Substitutions in a minibinder against a putative head-tail joining protein

The target, a putative head-tail joining protein from a viral metagenome: MGISSGLLNHTLTLQTLTETDDGMGGVTSSWSDNGQFRARISPLTSQERLMQDKNTNTTTHKIYCDNMAVSPKDRIKWGSYYFEITGIVNPSEMYHHLEIQVREIDSV

The starting binder, 74 residues long: PPPPRPEDITPDQYELLFAMWIYNDGDPEAMRRNADAFPERADAEKRALYDRFRPDLAALIDAYLELRERAARQ

Backbone model:
């Protein structure tokens, strides 16, 4: 049993950093799409931003989704917006959701 | 009888509590404050869950918020 689809209002793309041979003895790194998922994405409120540790004040949004395989090294794409992962929280021990804490970044 | 613990929350109770959490933009005080108004904006499925669990709702909200605090410490 997962999150009701009515609460997940957006489709996001998970991206994984991959290394590929450049054909000349080196490698290149690129972001590869690794699936889409339904999610709810919400910005942190001004109060939530103020309550973060000032020296590590990096989270800008929370993403709610069903359980999925995700690594802190992945990033999330939403249209033209990109997000790096700053934390992954599973508030339940059963078939409940993930909360992915993210920071909006400029495209690289 | 003792109040429900976070680990005692059932999947259907969790679905209701999560919807209430989302409705209130993740604000614990708003979740408590606006609990009585939740059915006004909920769809039929969430309203049915609300009606089913309404007698225990305050204790369930407390257990849910404790679950979130416990998860945040990890």
């Amino acid at each position: 049993m997962g999150i009701s689809s009515g609460l997940l209002n957006h489709t996001l793309t998970l991206q994984t950093l991959t290394e590929t041979d450049d054909g000349m003895g080196g490698v290149t790194s690129s972001w590869s799409d690794n699936g889409q998922f339904r999610a709810r994405i919400s910005p942190l409120t001004s109060q939530e931003r103020l309550m973060q540790d000032k020296n590590t004040n990096t989270t800008t949004h929370k993403i709610y989704c069903d359980n999925m395989a995700v690594s802190p090294k992945d990033r999330i794409k939403w249209g033209s917006y990109y997000f790096e992962i700053t934390g992954i929280v599973n508030p339940s021990e059963m078939y409940h959701h993930l909360e992915i804490q993210v920071r909006e970044i400029d495209s690289v | 009888p003792p109040p429900p613990r976070p680990e005692d929350i059932t999947p259907d109770q969790y679905e209701l509590l999560f919807a209430m959490w989302i409705y209130n933009d993740g604000d614990p005080e708003a979740m408590r404050r606006n609990a009585d108004a939740f059915p006004e904006r909920a769809d039929a499925e969430k309203r049915a869950l609300y009606d089913r669990f309404r007698p225990d709702l305050a204790a369930l909200i407390d257990a849910y918020l404790e679950l979130r605090e416990r998860a945040a410490r990890q």

The site on the target combines strand residues, including Arg40, Ser42, Lys62, Tyr64, Val89, His97 and Glu99, with helical Leu7 and loop residues such as Ile3, Leu8, Asn90 and Pro91. All structures and effects of sequence changes here are computed, not measured.

Each step modifies the template, meaning the best design so far. The first template is the starting binder, which cannot be placed on the target with confidence.

1. Problem: Can I order Pro11→Glu without worrying about losing binding? Solution: Yes, predicted binding holds steady. Glutamate usually suits a helix better than proline, but this substitution in helix 1 leaves the binder without a reliable pose. The template stays.

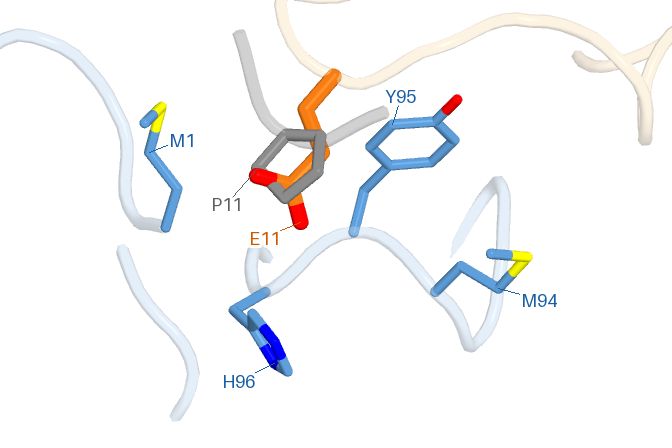
Pro11→Glu, with the old side chain gray, the new one orange, and target Met1, Met94, Tyr95 and His96 blue. Throughout, dashed lines are the polar contacts of just the one model drawn; the text counts only contacts that most of the models share.

2. Problem: What happens to binding in the Glu45→Asp variant? Solution: It is predicted to stay put. The helix 3 side chain shortens and keeps its charge, and neither version docks convincingly. The substitution is dropped.

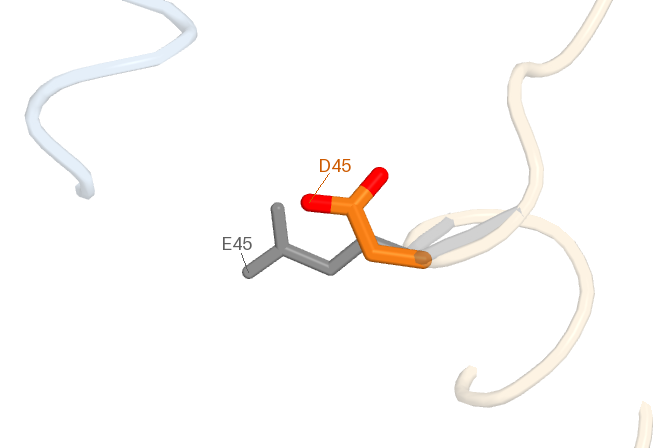
Glu45→Asp, with the old binder laid onto the new pose and no target residue close enough to draw.

3. Problem: Should we consider Asp12→Gln a downgrade from the template? Solution: No, the prediction is essentially a lateral move. Removing this charge from helix 1 leaves the placement uncertain, so Asp12 remains.

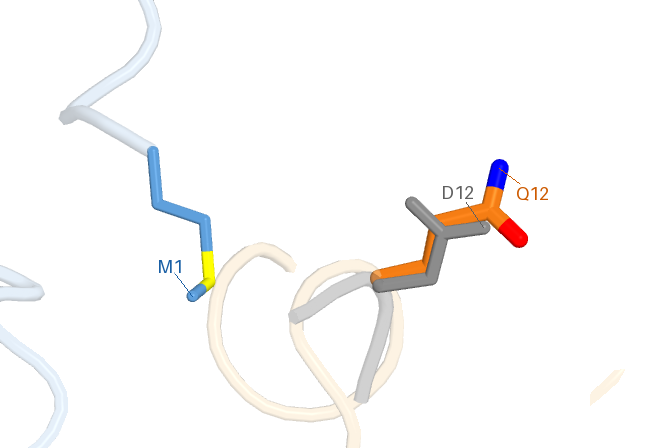
Asp12→Gln beside target Met1.

4. Problem: Can I order Ala37→Arg without risking binding? Solution: Yes, binding is expected to stay about level. A long, positive side chain on helix 2 still yields no trustworthy interface, and the template is unchanged.

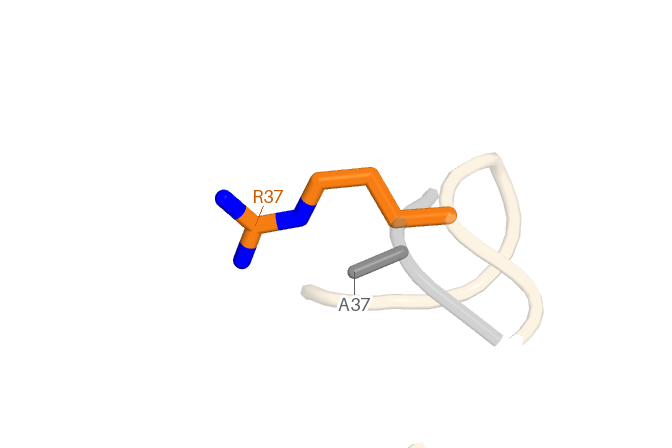
Ala37→Arg, with no target residue near enough to show.

5. Problem: What happens to binding with Phe18→Trp + Tyr23→Gln + Ala72→Pro? Solution: Predicted binding goes up, and a credible pose appears. In binder helix 1, Trp18 rests against target His97 and Gln23 against target Leu7, while the binder's loop residue Pro72 makes no consistent contact. Tryptophan's broader ring may help seat the helix, but this step cannot apportion the credit. All three substitutions enter the template.

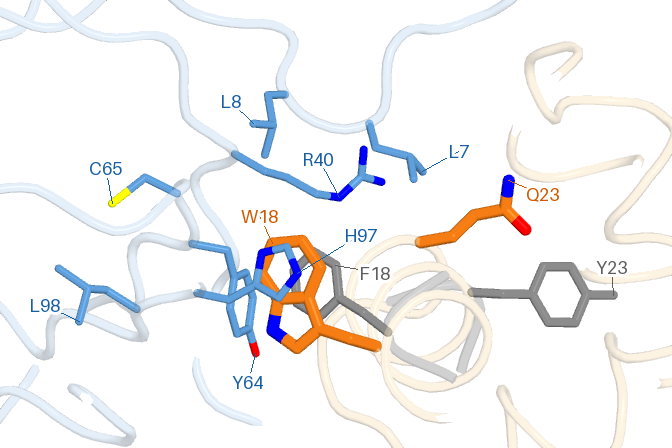
Phe18→Trp + Tyr23→Gln among target residues including Leu7, Arg40, Tyr64 and His97.

6. Problem: We would like to know whether Arg68→Tyr is a downgrade. Solution: No, it is a predicted upgrade, and it is kept. In helix 4, arginine forms a salt bridge with target Glu99. Tyrosine instead hydrogen-bonds to Glu99 and packs against both it and target Val89, so a ring with a polar tip seems to suit this mixed surface. Hydrogen bonds also appear between binder Tyr14 and target His97, and between the backbones of binder Pro72 and target Asn90.

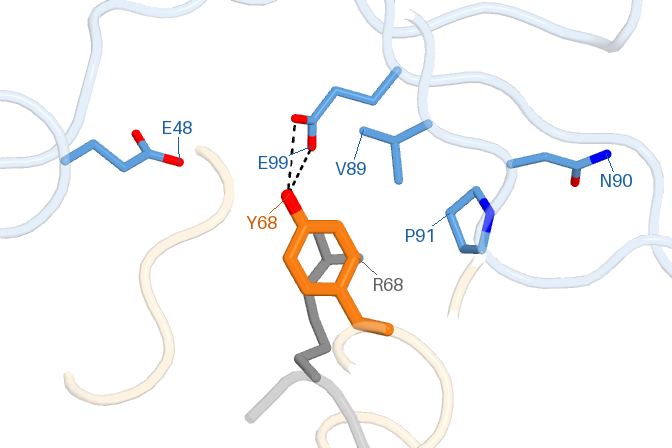
Arg68→Tyr with target Glu48, Val89, Asn90, Pro91 and Glu99.

7. Problem: Is Met31→Leu safe to order as far as binding goes? Solution: Yes, binding is expected to improve. Neither residue, in helix 2, holds a contact with the target, so the contacts do not explain the gain. Leu31 joins the template.

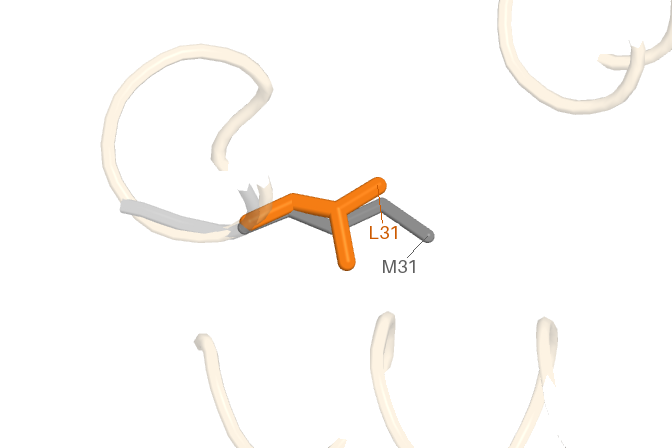
Met31→Leu, with no target residue within drawing range.

8. Problem: What does Trp18→Phe do to binding? Solution: Predicted binding falls sharply. Tryptophan lies against target Leu8, Cys65 and His97, whereas phenylalanine meets Ile3, Tyr64 and His97, and binder Tyr14 loses its hydrogen bond to target His97. The larger ring probably fills this patch better and positions helix 1 for that bond. The template keeps Trp18.

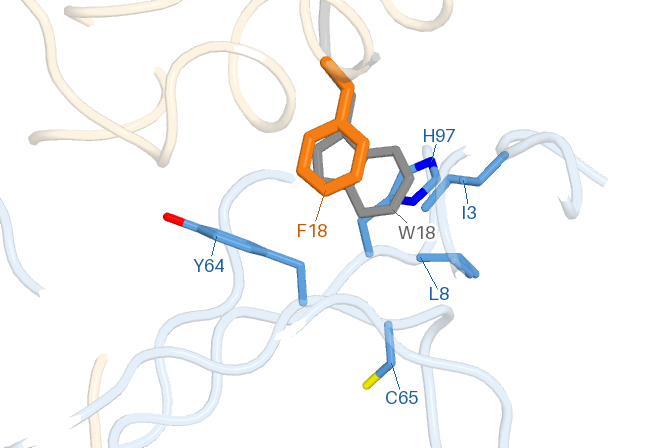
Trp18→Phe with target Ile3, Leu8, Tyr64, Cys65 and His97.

9. Problem: Should Ile22→Glu + Lys46→Glu + Arg73→Val count as a downgrade? Solution: Yes, a large predicted one, with no dependable pose left. In the template, Ile22 of helix 1 nestles against target Leu7, Arg40 and Tyr64 and makes a backbone hydrogen bond to Arg40. Binder Arg73, in a loop, leans on target Val89, and Lys46 of helix 3 has no stable contact. Burying a charge at position 22 is a plausible culprit, though the substitutions are not separated. None is kept.

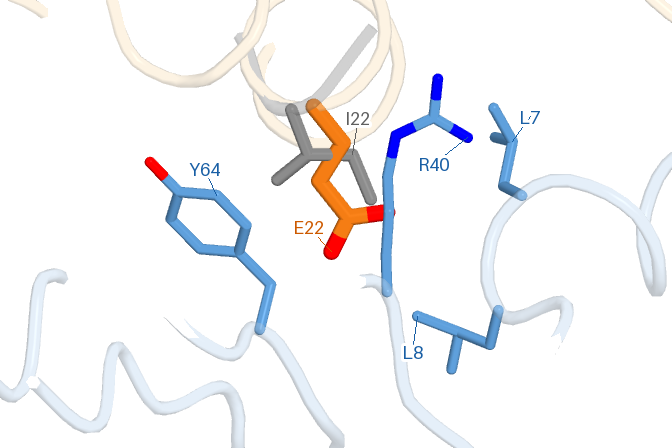
Ile22→Glu, with the variant laid onto the earlier design's pose, near target Leu7, Leu8, Arg40 and Tyr64.

10. Problem: Can I order Gln23→Tyr + Leu31→Ile + Pro72→Ala without losing binding? Solution: No, predicted binding drops steeply. Binder position 23 still touches target Leu7, and position 31 stays out of contact. Binder Pro72 packs and pairs backbones with target Asn90, but alanine only grazes target Val89. The binder also loses its Tyr14 hydrogen bond and packing by Arg73 and Gln74, and new backbone hydrogen bonds to target Lys62, Tyr64 and Tyr95 do not compensate. Proline's rigidity may organize the tail, although its share is not isolated. The template stands.

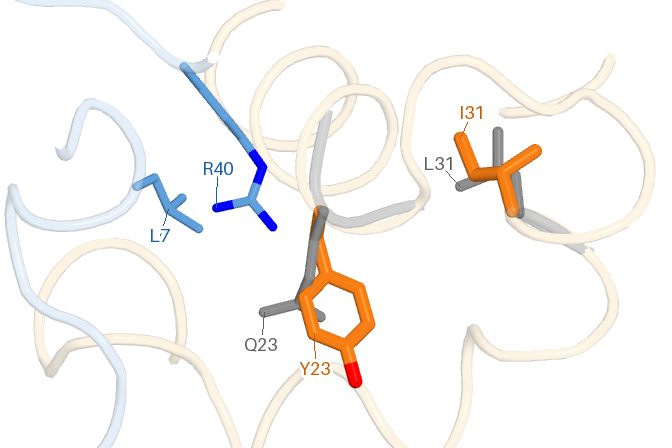
Gln23→Tyr + Leu31→Ile, shown with target Leu7 and Arg40.

11. Problem: What happens to binding in the Asp25→Pro variant? Solution: It is predicted to go far down, and the docking becomes unreliable. The binder's loop aspartate hydrogen-bonds to target Ser42, packs against Ser42 and Pro43, and makes a backbone hydrogen bond to target Lys62. Proline removes the polar side chain and restricts the backbone, either of which could undo this fit. Asp25 stays.

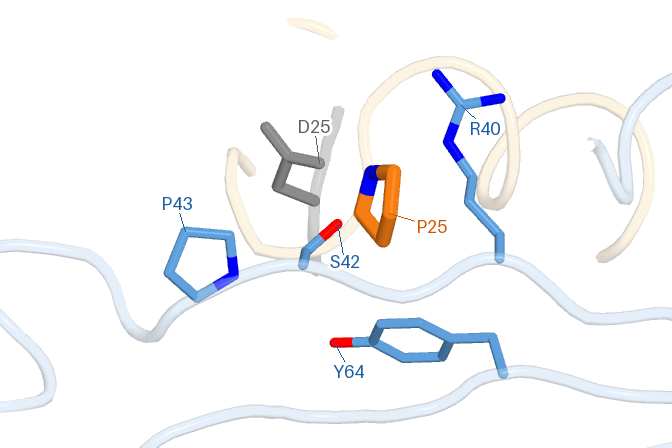
Asp25→Pro with target Arg40, Ser42, Pro43 and Tyr64.

12. Problem: Is Gln23→Tyr alone a downgrade from the template? Solution: Yes, a predicted downgrade, so Gln23 remains. Both residues contact target Leu7. Tyrosine also reaches target Arg40, and binder Ala19 now meets Leu7, so the contacts do not account for the loss. It is milder than in step 10, suggesting that one or both of the other substitutions there add harm.

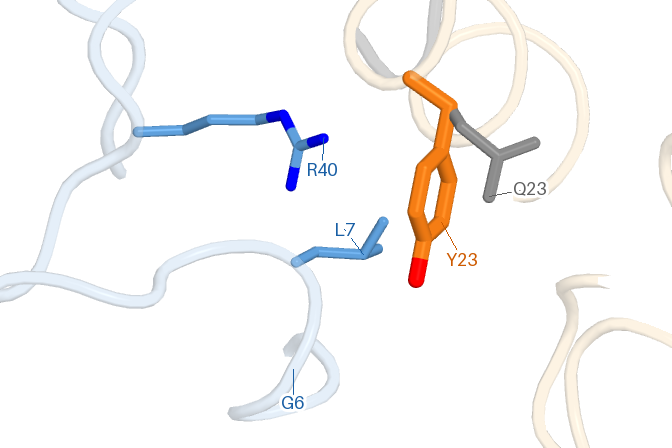
Gln23→Tyr with target Gly6, Leu7 and Arg40.

13. Problem: Can I order Tyr14→Met with no worry about binding? Solution: No, computed binding is far worse. This helix 1 tyrosine sits against target Ser92 and His97 and hydrogen-bonds to the latter. Methionine touches target His96 and His97 but lacks the ring and hydroxyl, a likely reason for the loss. The binder's own Tyr64 picks up packing and a hydrogen bond with His97, and its Trp18 reaches target Ile3, without rescuing the variant. Tyr14 is retained.

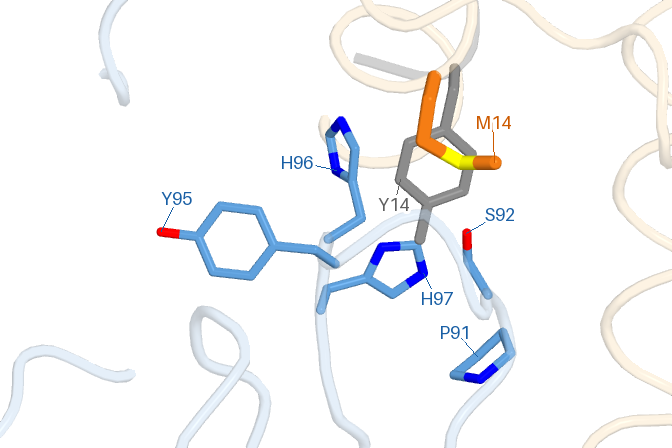
Tyr14→Met with target Pro91, Ser92, Tyr95, His96 and His97.

14. Problem: What happens to binding with Glu45→Asp on the present template? Solution: It is expected to stay put, as in step 2. Neither acid engages the target consistently, which fits the indifference to length. The template keeps Glu45.

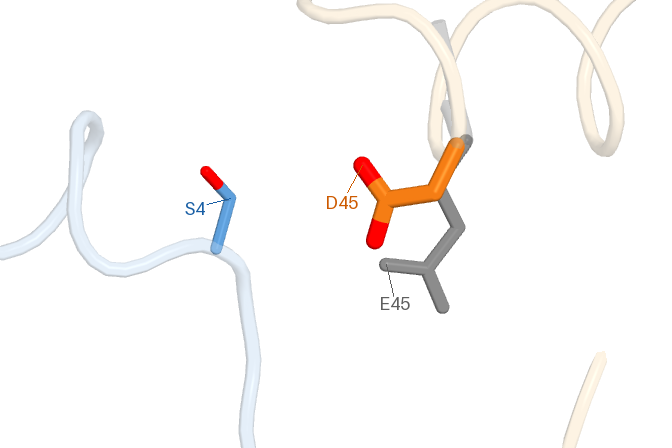
Glu45→Asp near target Ser4.

15. Problem: We would like to know whether Arg41→Gln is a downgrade. Solution: No, it is a predicted upgrade and becomes the template. Arginine in helix 2 just brushes target Ile3, and glutamine has no lasting contact. However, binder Ala19 and Glu45 now pack against Ile3, and binder Lys46 hydrogen-bonds to its backbone. Removing the long, charged side chain may let the target's N-terminal segment settle against the binder.

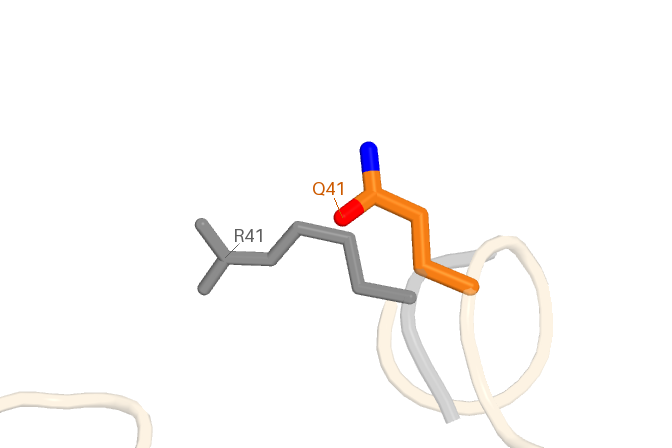
Arg41→Gln, with no target residue close enough to appear.

16. Problem: Can I order Ala71→Arg without giving up binding? Solution: No, predicted binding drops heavily. This loop alanine fits against target Pro91, while arginine merely skims Asn90 and Pro91. Binder Trp18 gains a hydrogen bond to target His97 but leaves Pro91, and the Glu45 packing and Lys46 hydrogen bond to target Ile3 vanish. Arginine is probably too bulky here and shifts the binder. Ala71 stays.

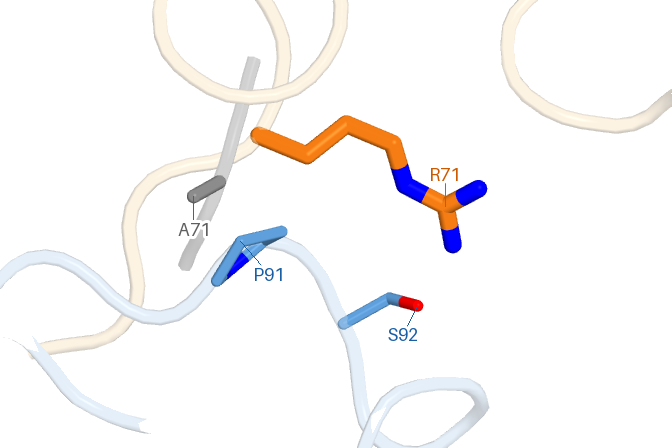
Ala71→Arg, with the old binder laid onto the new pose, beside target Pro91 and Ser92.

The best design overall comes from step 15 and carries Phe18→Trp + Tyr23→Gln + Met31→Leu + Arg41→Gln + Arg68→Tyr + Ala72→Pro. It is predicted to bind far better than the start, with a confidently modelled interface.

Its sequence: PPPPRPEDITPDQYELLWAMWIQNDGDPEALRRNADAFPEQADAEKRALYDRFRPDLAALIDAYLELYERAPRQ

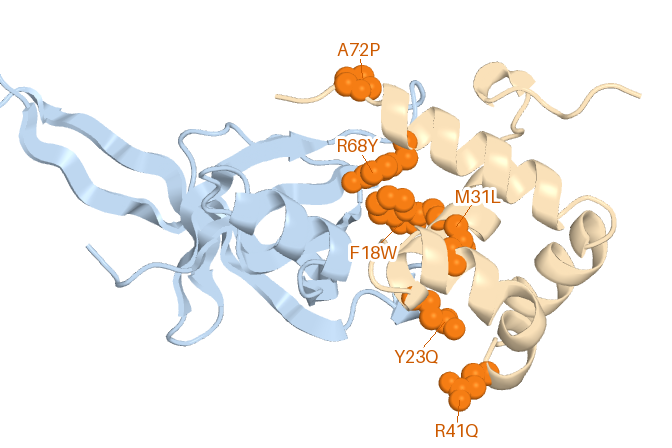
The whole final complex, with the target pale blue, the binder pale orange and side chains that differ from the start as orange spheres.

What does this target want from a binder? The predictions favor aromatic side chains at three binder positions: Tyr14 to hydrogen-bond with target His97, Trp18 to span target Tyr64, Pro91, His97 and Leu98, and Tyr68 to cover target Val89 and Pro91 while bonding to Glu99. They also favor a polar Asp25 at target Ser42 and a small Ala71 at target Pro91. The binder's hydrophobic Ile22, against target Leu7, Arg40 and Tyr64, and its rigid Pro72, at target Asn90, look useful too, though they are tested only in combinations.

Around that core, the predictions prefer Gln23, Leu31 and Gln41 in the binder, with Ala19, Glu45, Lys46 and Leu49 gathered around target Ile3. They disfavor methionine at binder position 14, a smaller ring at 18, tyrosine at 23, proline at 25, arginine at 71 and, less certainly, a charge at 22.